Engineer: A tryptophan on a strand, near a proline-valine loop, marks this site on the bacterial [ribosomal protein bS18]-alanine N-acetyltransferase.

The target is: MEAGDIDEVLEIERESFPKPWTRPMFEGELKNPVAFSYTLTLRPREGVVEIGGYCVLWVVHGEGHILNIAVNPKYRGKGVATRLLSLMLALMKRNMVYEVFLEVRVSNEVARGLYRKFGFRESFVRKNYYGDEDAIVMVLDL

The starting minibinder, 66 residues long, is: SEEEFRARVRERVDEKLDENAEEIEERMERSGLPLAGLYEFFRDDPDGRAYFFRLIDEAVAEVAAQ

Folding the sequences together gives this model.
Amino acid sequence: MEAGDIDEVLEIERESFPKPWTRPMFEGELKNPVAFSYTLTLRPREGVVEIGGYCVLWVVHGEGHILNIAVNPKYRGKGVATRLLSLMLALMKRNMVYEVFLEVRVSNEVARGLYRKFGFRESFVRKNYYGDEDAIVMVLDL
Amino acid sequence: SEEEFRARVRERVDEKLDENAEEIEERMERSGLPLAGLYEFFRDDPDGRAYFFRLIDEAVAEVAAQ
């Protein structure tokens, strides 16, 4: 992810979450040495390049944390989230990560199902984590 | 390169976490949050977050001075 991607990322972010990340949050993670921010780009037709999805993660002392992952609504149902997760986990393995953490809204059954297919287990609940909903913390051992 | 600098900073942060492991454990115990691990302390606890970003700033300065 580059600074020039943030406008397109923010448009996807606002369409994807009830409480979207802000521009300063994305810009802050681009400057954060422990953060990795990726975009997955797609070429739907000649001369056109679009962001299919993006992610932000931290790698610290053998622990990985997925802070944000989103799929462009135009490209849902095309395996973009699966590709992003696979790439993030491969990166984490190369960086000697042994445990991966994420939070997900308790109501987001689709995302929870996807994470379980990757081997994430539901660990515990953080009450009112999102302000309007509880989070489930999910963990994957690598 | 910028990427090499960032990688060196990450290594230095990891070393500082090892060097300060006892202090970090004490701070985590005082937080009173049901923390699942080190990461949640650094991300979600105000004191943990401030501590972590101070360690990052120190690591950046140390690597830049080399």

Analyst: Structures and outcomes here are all computed, with each verdict coming from a predicted interface rather than an assay.

Engineer: How does Arg6Tyr/Leu38Arg/Ile56Phe in the binder fare?

Analyst: It ranks far worse. In the parent, the best design so far, Arg6 hydrogen-bonds to the backbone of target Asn32 and Ala35, Leu38 grazes the target, and Ile56 rests on target Pro33. The variant cannot be placed reliably, and no single substitution can be blamed.

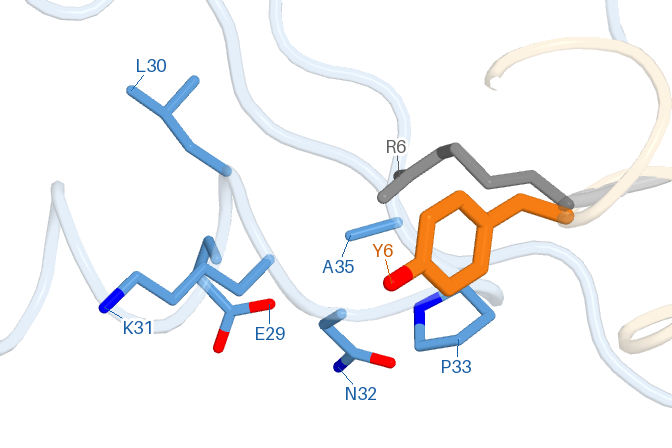
Arg6Tyr is overlaid on the parent's pose near target Asn32 and Ala35, with the old side chain gray, the new orange and target residues blue. Only one of the repeated predictions is pictured each time, with dashes for its possible hydrogen bonds; only those that persist from model to model count as bonds in the text.

Engineer: What about Arg10Tyr/Tyr39Phe/Ile56Leu?

Analyst: Predicted binding is greatly reduced. Besides altering Ile56, this removes the groups through which Arg10 hydrogen-bonds to target Pro33's backbone and Tyr39 to target His65. The new arrangement is too uncertain to show which loss matters.

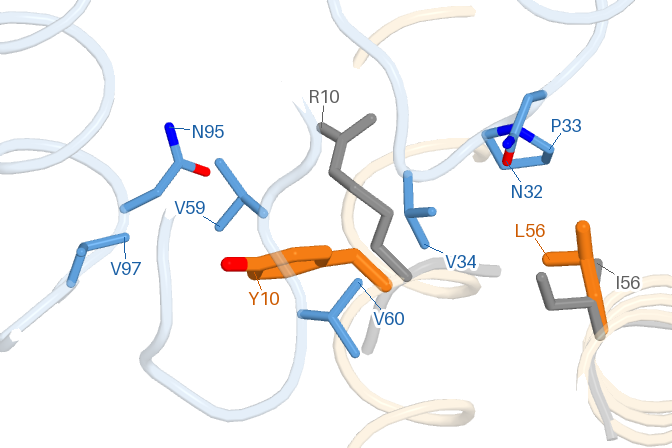
Arg10Tyr and Ile56Leu appear with target Pro33 and Val34.

Engineer: And Glu40Ala, in helix 2?

Analyst: It comes out ahead and becomes the parent. Glu40 lies against target Arg126 but also near negatively charged target Glu103. Alanine only brushes Arg126, so relief of charge repulsion probably outweighs the lost packing.

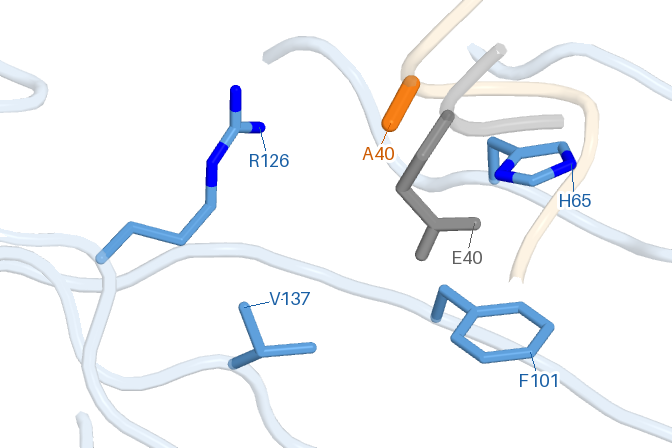
Glu40Ala is shown near target Arg126.

Engineer: What does Leu17Phe do in helix 1?

Analyst: The design ranks worse. Either side chain leans on target His61, and binder Leu38 gains contact with target Glu63, so the contacts leave the decline unexplained.

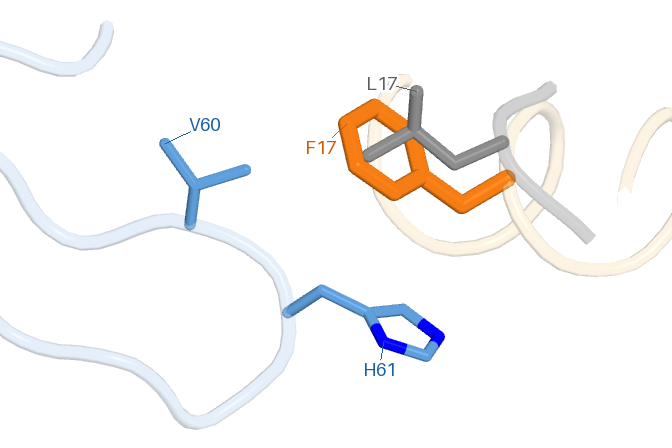
Leu17Phe sits beside target Val60 and His61.

Engineer: How about Phe52Met, in helix 3?

Analyst: It falls behind in the prediction. Phe52 spans target Val34, Trp58 and Val60, whereas methionine keeps only the valines. A broad aromatic ring seems better suited to this hydrophobic patch.

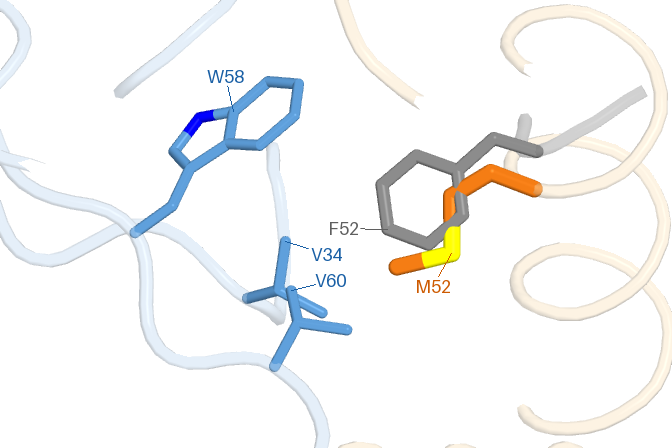
Phe52Met faces target Val34, Trp58 and Val60.

Engineer: And Asp18Gln, in helix 1?

Analyst: Predicted binding is reduced. Glutamine still touches target His61 but loses aspartate's hydrogen bond to it. Despite contacts gained elsewhere, a carboxylate appears to be the better partner for this histidine.

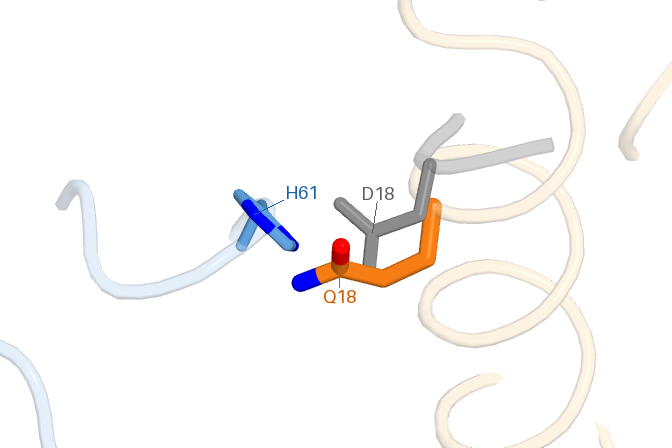
Asp18Gln is drawn with target His61.

Engineer: What happens with Arg6Val?

Analyst: It ranks worse. Valine keeps contact with target Pro33, but its side chain cannot hydrogen-bond to that loop's backbone as arginine does, which is the likely cost. Nearby in helix 1, Arg10 also loses contact with target Val34.

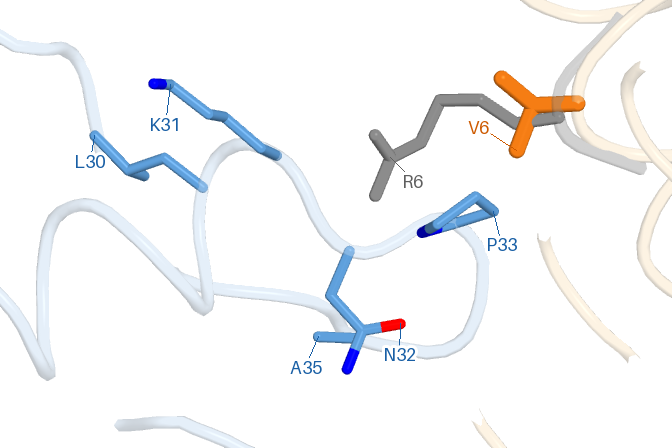
Arg6Val appears beside target Asn32, Pro33 and Ala35.

Engineer: How does Leu17Phe/Leu35Val/Arg43Met compare?

Analyst: It comes out behind. Arg43, in helix 2, lies against target Trp58 and Leu67, forms a salt bridge with Glu103 and hydrogen-bonds to Tyr129; methionine gives these up. Phe17 adds contact with target Val60, while binder position 35 stays peripheral. Losing arginine plausibly hurts, but Leu17Phe ranks worse alone too.

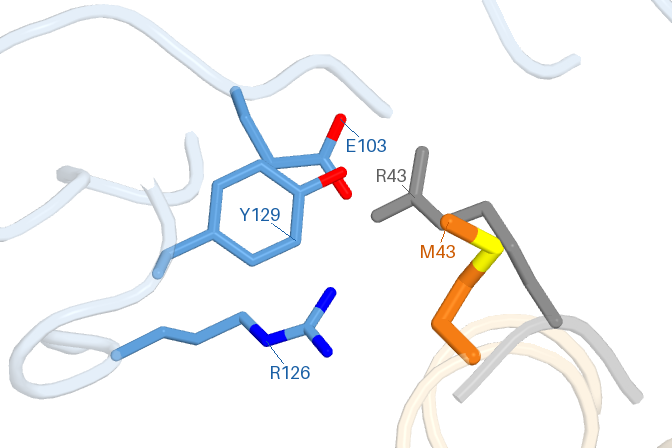
Arg43Met is shown with target Glu103, Arg126 and Tyr129, the parent overlaid on the new pose.

Engineer: What about Phe52Ile?

Analyst: This design ranks worse. Isoleucine keeps target Trp58 but loses Val34 and Val60, the reverse of methionine. Apparently neither covers the whole patch.

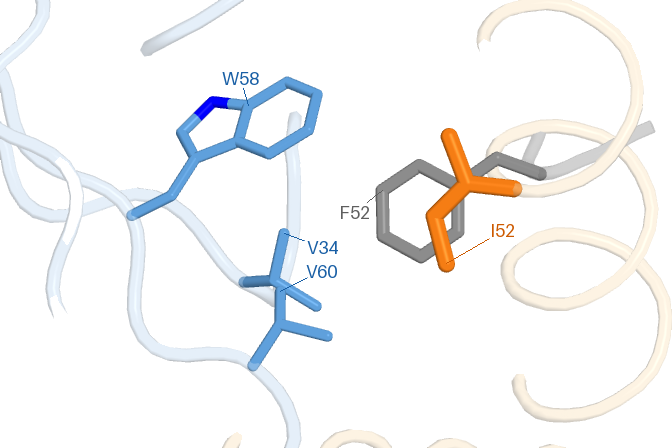
Phe52Ile is drawn with target Val34, Trp58 and Val60.

Engineer: And Leu38Met, in the binder's loop?

Analyst: Predicted binding is reduced. Both side chains merely skim target His61 and Glu63, so the contacts offer no clear reason.

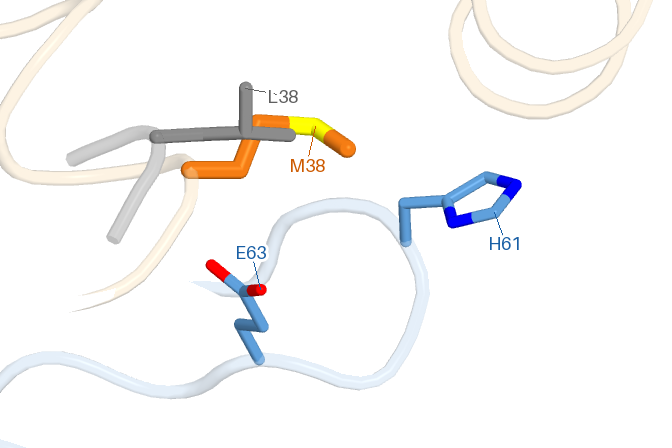
Leu38Met lies near target His61 and Glu63.

Engineer: What does Ile56Asp do in helix 3?

Analyst: It ranks far worse. Isoleucine nestles against target Pro33 and Val34, while the variant has no dependable placement. A charge is probably costly against that nonpolar surface.

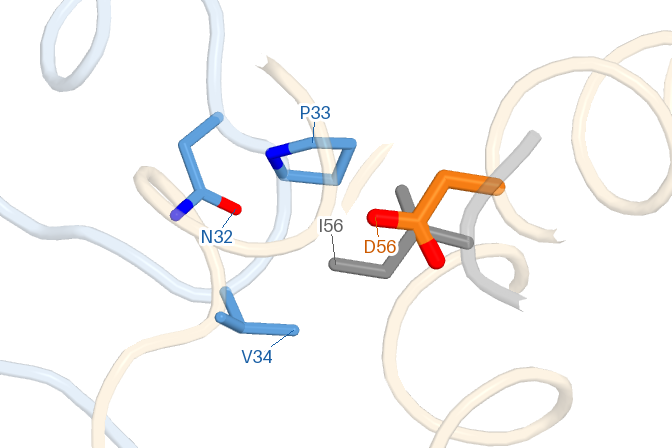
Ile56Asp is overlaid on the parent's pose beside target Pro33 and Val34.

Engineer: And the opposite charge, Ile56Arg?

Analyst: That comes out far behind too. Arginine hydrogen-bonds to target Asn32 but abandons the packing against Pro33 and Val34. Together, these designs suggest the position needs hydrophobic contact.

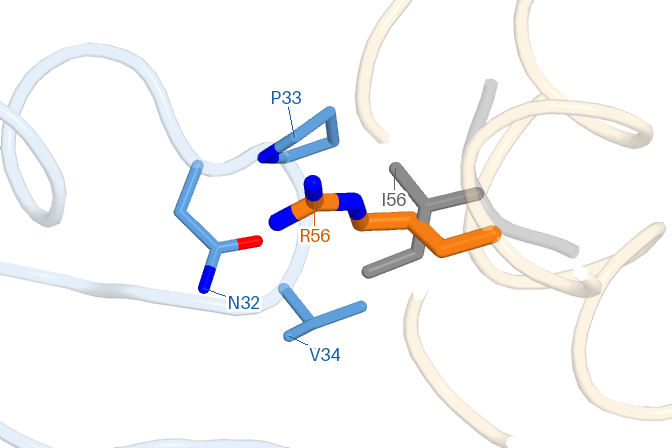
Ile56Arg appears with target Asn32, Pro33 and Val34.

Engineer: How does Leu38Lys fare?

Analyst: Predicted binding is improved, making this the parent. Where leucine hardly engages, Lys38 has a backbone hydrogen bond with target Glu63. Binder Tyr39 shifts its packing from target His65 and Phe101 to Val60 and Glu63, and binder Ala36 meets target Val137. The benefit may come from the loop settling differently.

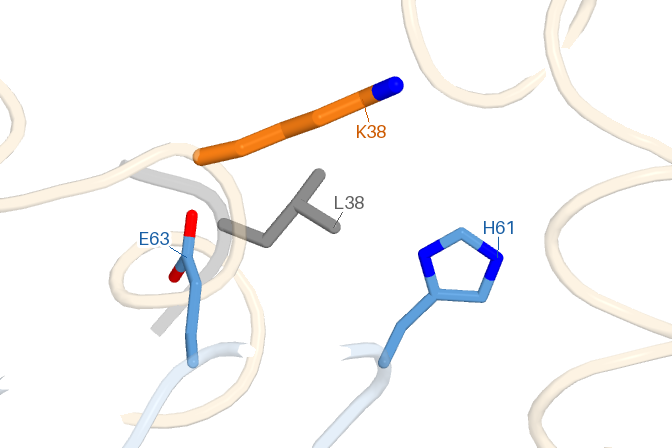
Leu38Lys is shown beside target His61 and Glu63.

Engineer: What about Phe52Gln?

Analyst: It ranks far worse. Glutamine retains target Trp58 but loses both valines, and binder Phe53 comes away from target Asn32 and Trp58. A polar amide seems a poor match for this patch.

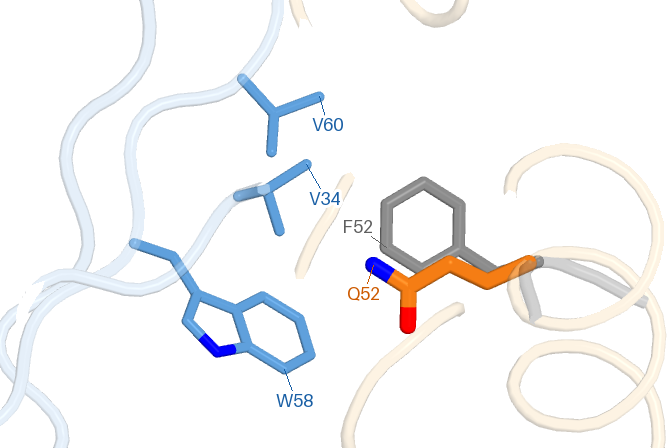
Phe52Gln appears with target Val34, Trp58 and Val60.

Engineer: And Arg10Leu/Leu33Tyr/Ala36Met?

Analyst: Predicted binding is sharply reduced. Leu10 keeps target Val34 and Phe36 but loses arginine's packing and hydrogen bond at Pro33, and binder Arg6 moves a hydrogen bond from target Asn32's backbone to Pro33's. Binder position 33 remains marginal, while Met36 trades target Val137 for Phe124 and Arg126. Disturbed backbone bonding may be responsible, though no substitution is isolated.

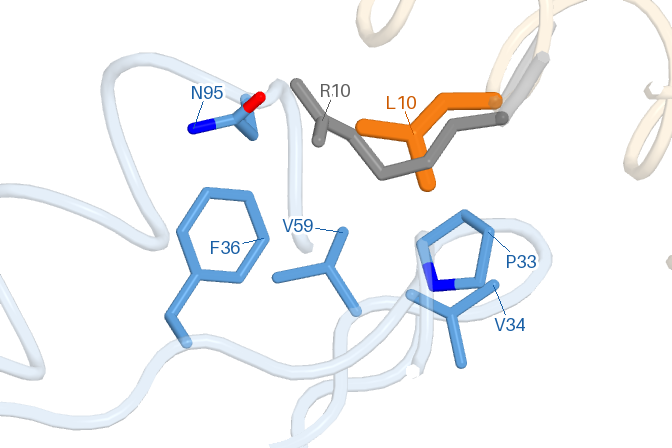
Arg10Leu is drawn with target Pro33, Val34 and Phe36.

Engineer: What happens with Asp18Glu/Leu35Pro/Gly48Ala?

Analyst: It ranks better and becomes the parent. Glu18 preserves the hydrogen bond to target His61, Pro35 grazes target Phe124 as leucine does, and position 48 still makes no lasting contact. Binder Val13 and Pro34 gain packing against target Val34 and Phe124, respectively, while binder Ala36 leaves target Val137 and Arg43 loses its bond to target His65. Proline may stiffen the loop and alanine steady helix 3, but the credit belongs to the set.

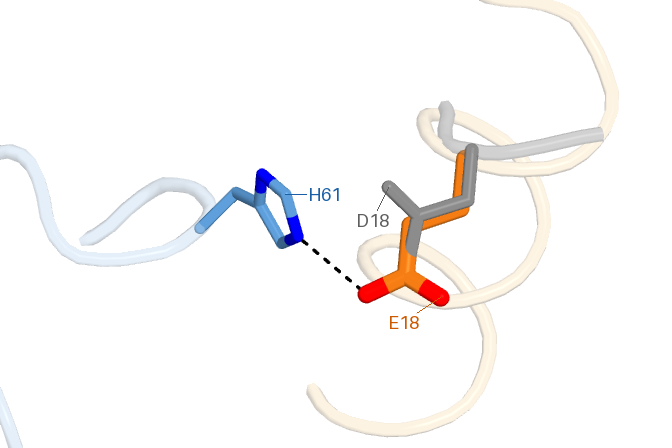
Asp18Glu sits beside target His61.

Engineer: How about Asp14Glu/Leu33Phe/Phe53Met?

Analyst: It comes out far behind. Glu14 keeps the hydrogen bond to target His61's backbone but shifts its packing to Val60, and binder position 33 stays marginal. Met53 loses phenylalanine's contacts with target Asn32 and Trp58, while binder Tyr39 moves from target His61 and Glu63 toward Trp58 and Val60. Either the lost ring or the rearrangement could contribute.

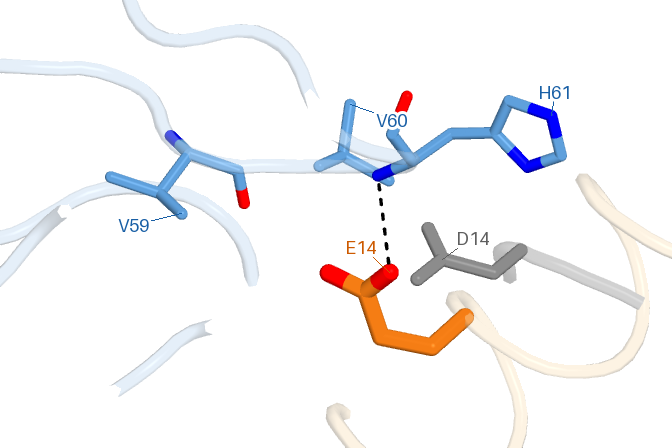
Asp14Glu is shown with target Val60 and His61.

Engineer: Which design is best overall?

Analyst: The one carrying Asp18Glu/Leu35Pro/Leu38Lys/Glu40Ala/Gly48Ala. It ranks far better than the start, and its interface is confidently predicted.

Its sequence is: SEEEFRARVRERVDEKLEENAEEIEERMERSGLPPAGKYAFFRDDPDARAYFFRLIDEAVAEVAAQ

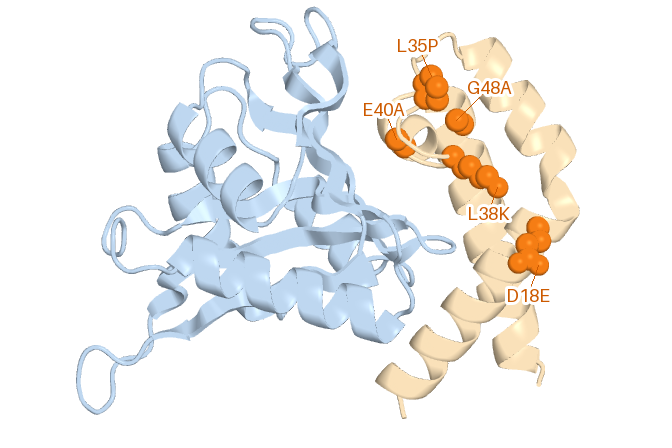
The whole final complex shows the target in pale blue and the binder in pale orange, with side chains that differ from the start as orange spheres.

Engineer: What does this target want from a binder?

Analyst: The predictions favor a hydrophobic center, with aromatic Phe52 across target Val34, Trp58 and Val60, and nonpolar Ile56 against target Pro33 and Val34. Around it, they favor Arg6 bonding to the target loop's backbone, a carboxylate at binder position 18 for target His61, lysine at 38 beside target Glu63, and small, neutral alanine at 40. Binder Arg10, Tyr39, Arg43 and Phe53 also look useful, though they change only in combinations.

Above all, the predictions argue against charge at binder position 56 and a polar side chain at 52. They also disfavor methionine or isoleucine at 52, phenylalanine at 17, methionine at 38, and an acid at 40 near target Glu103.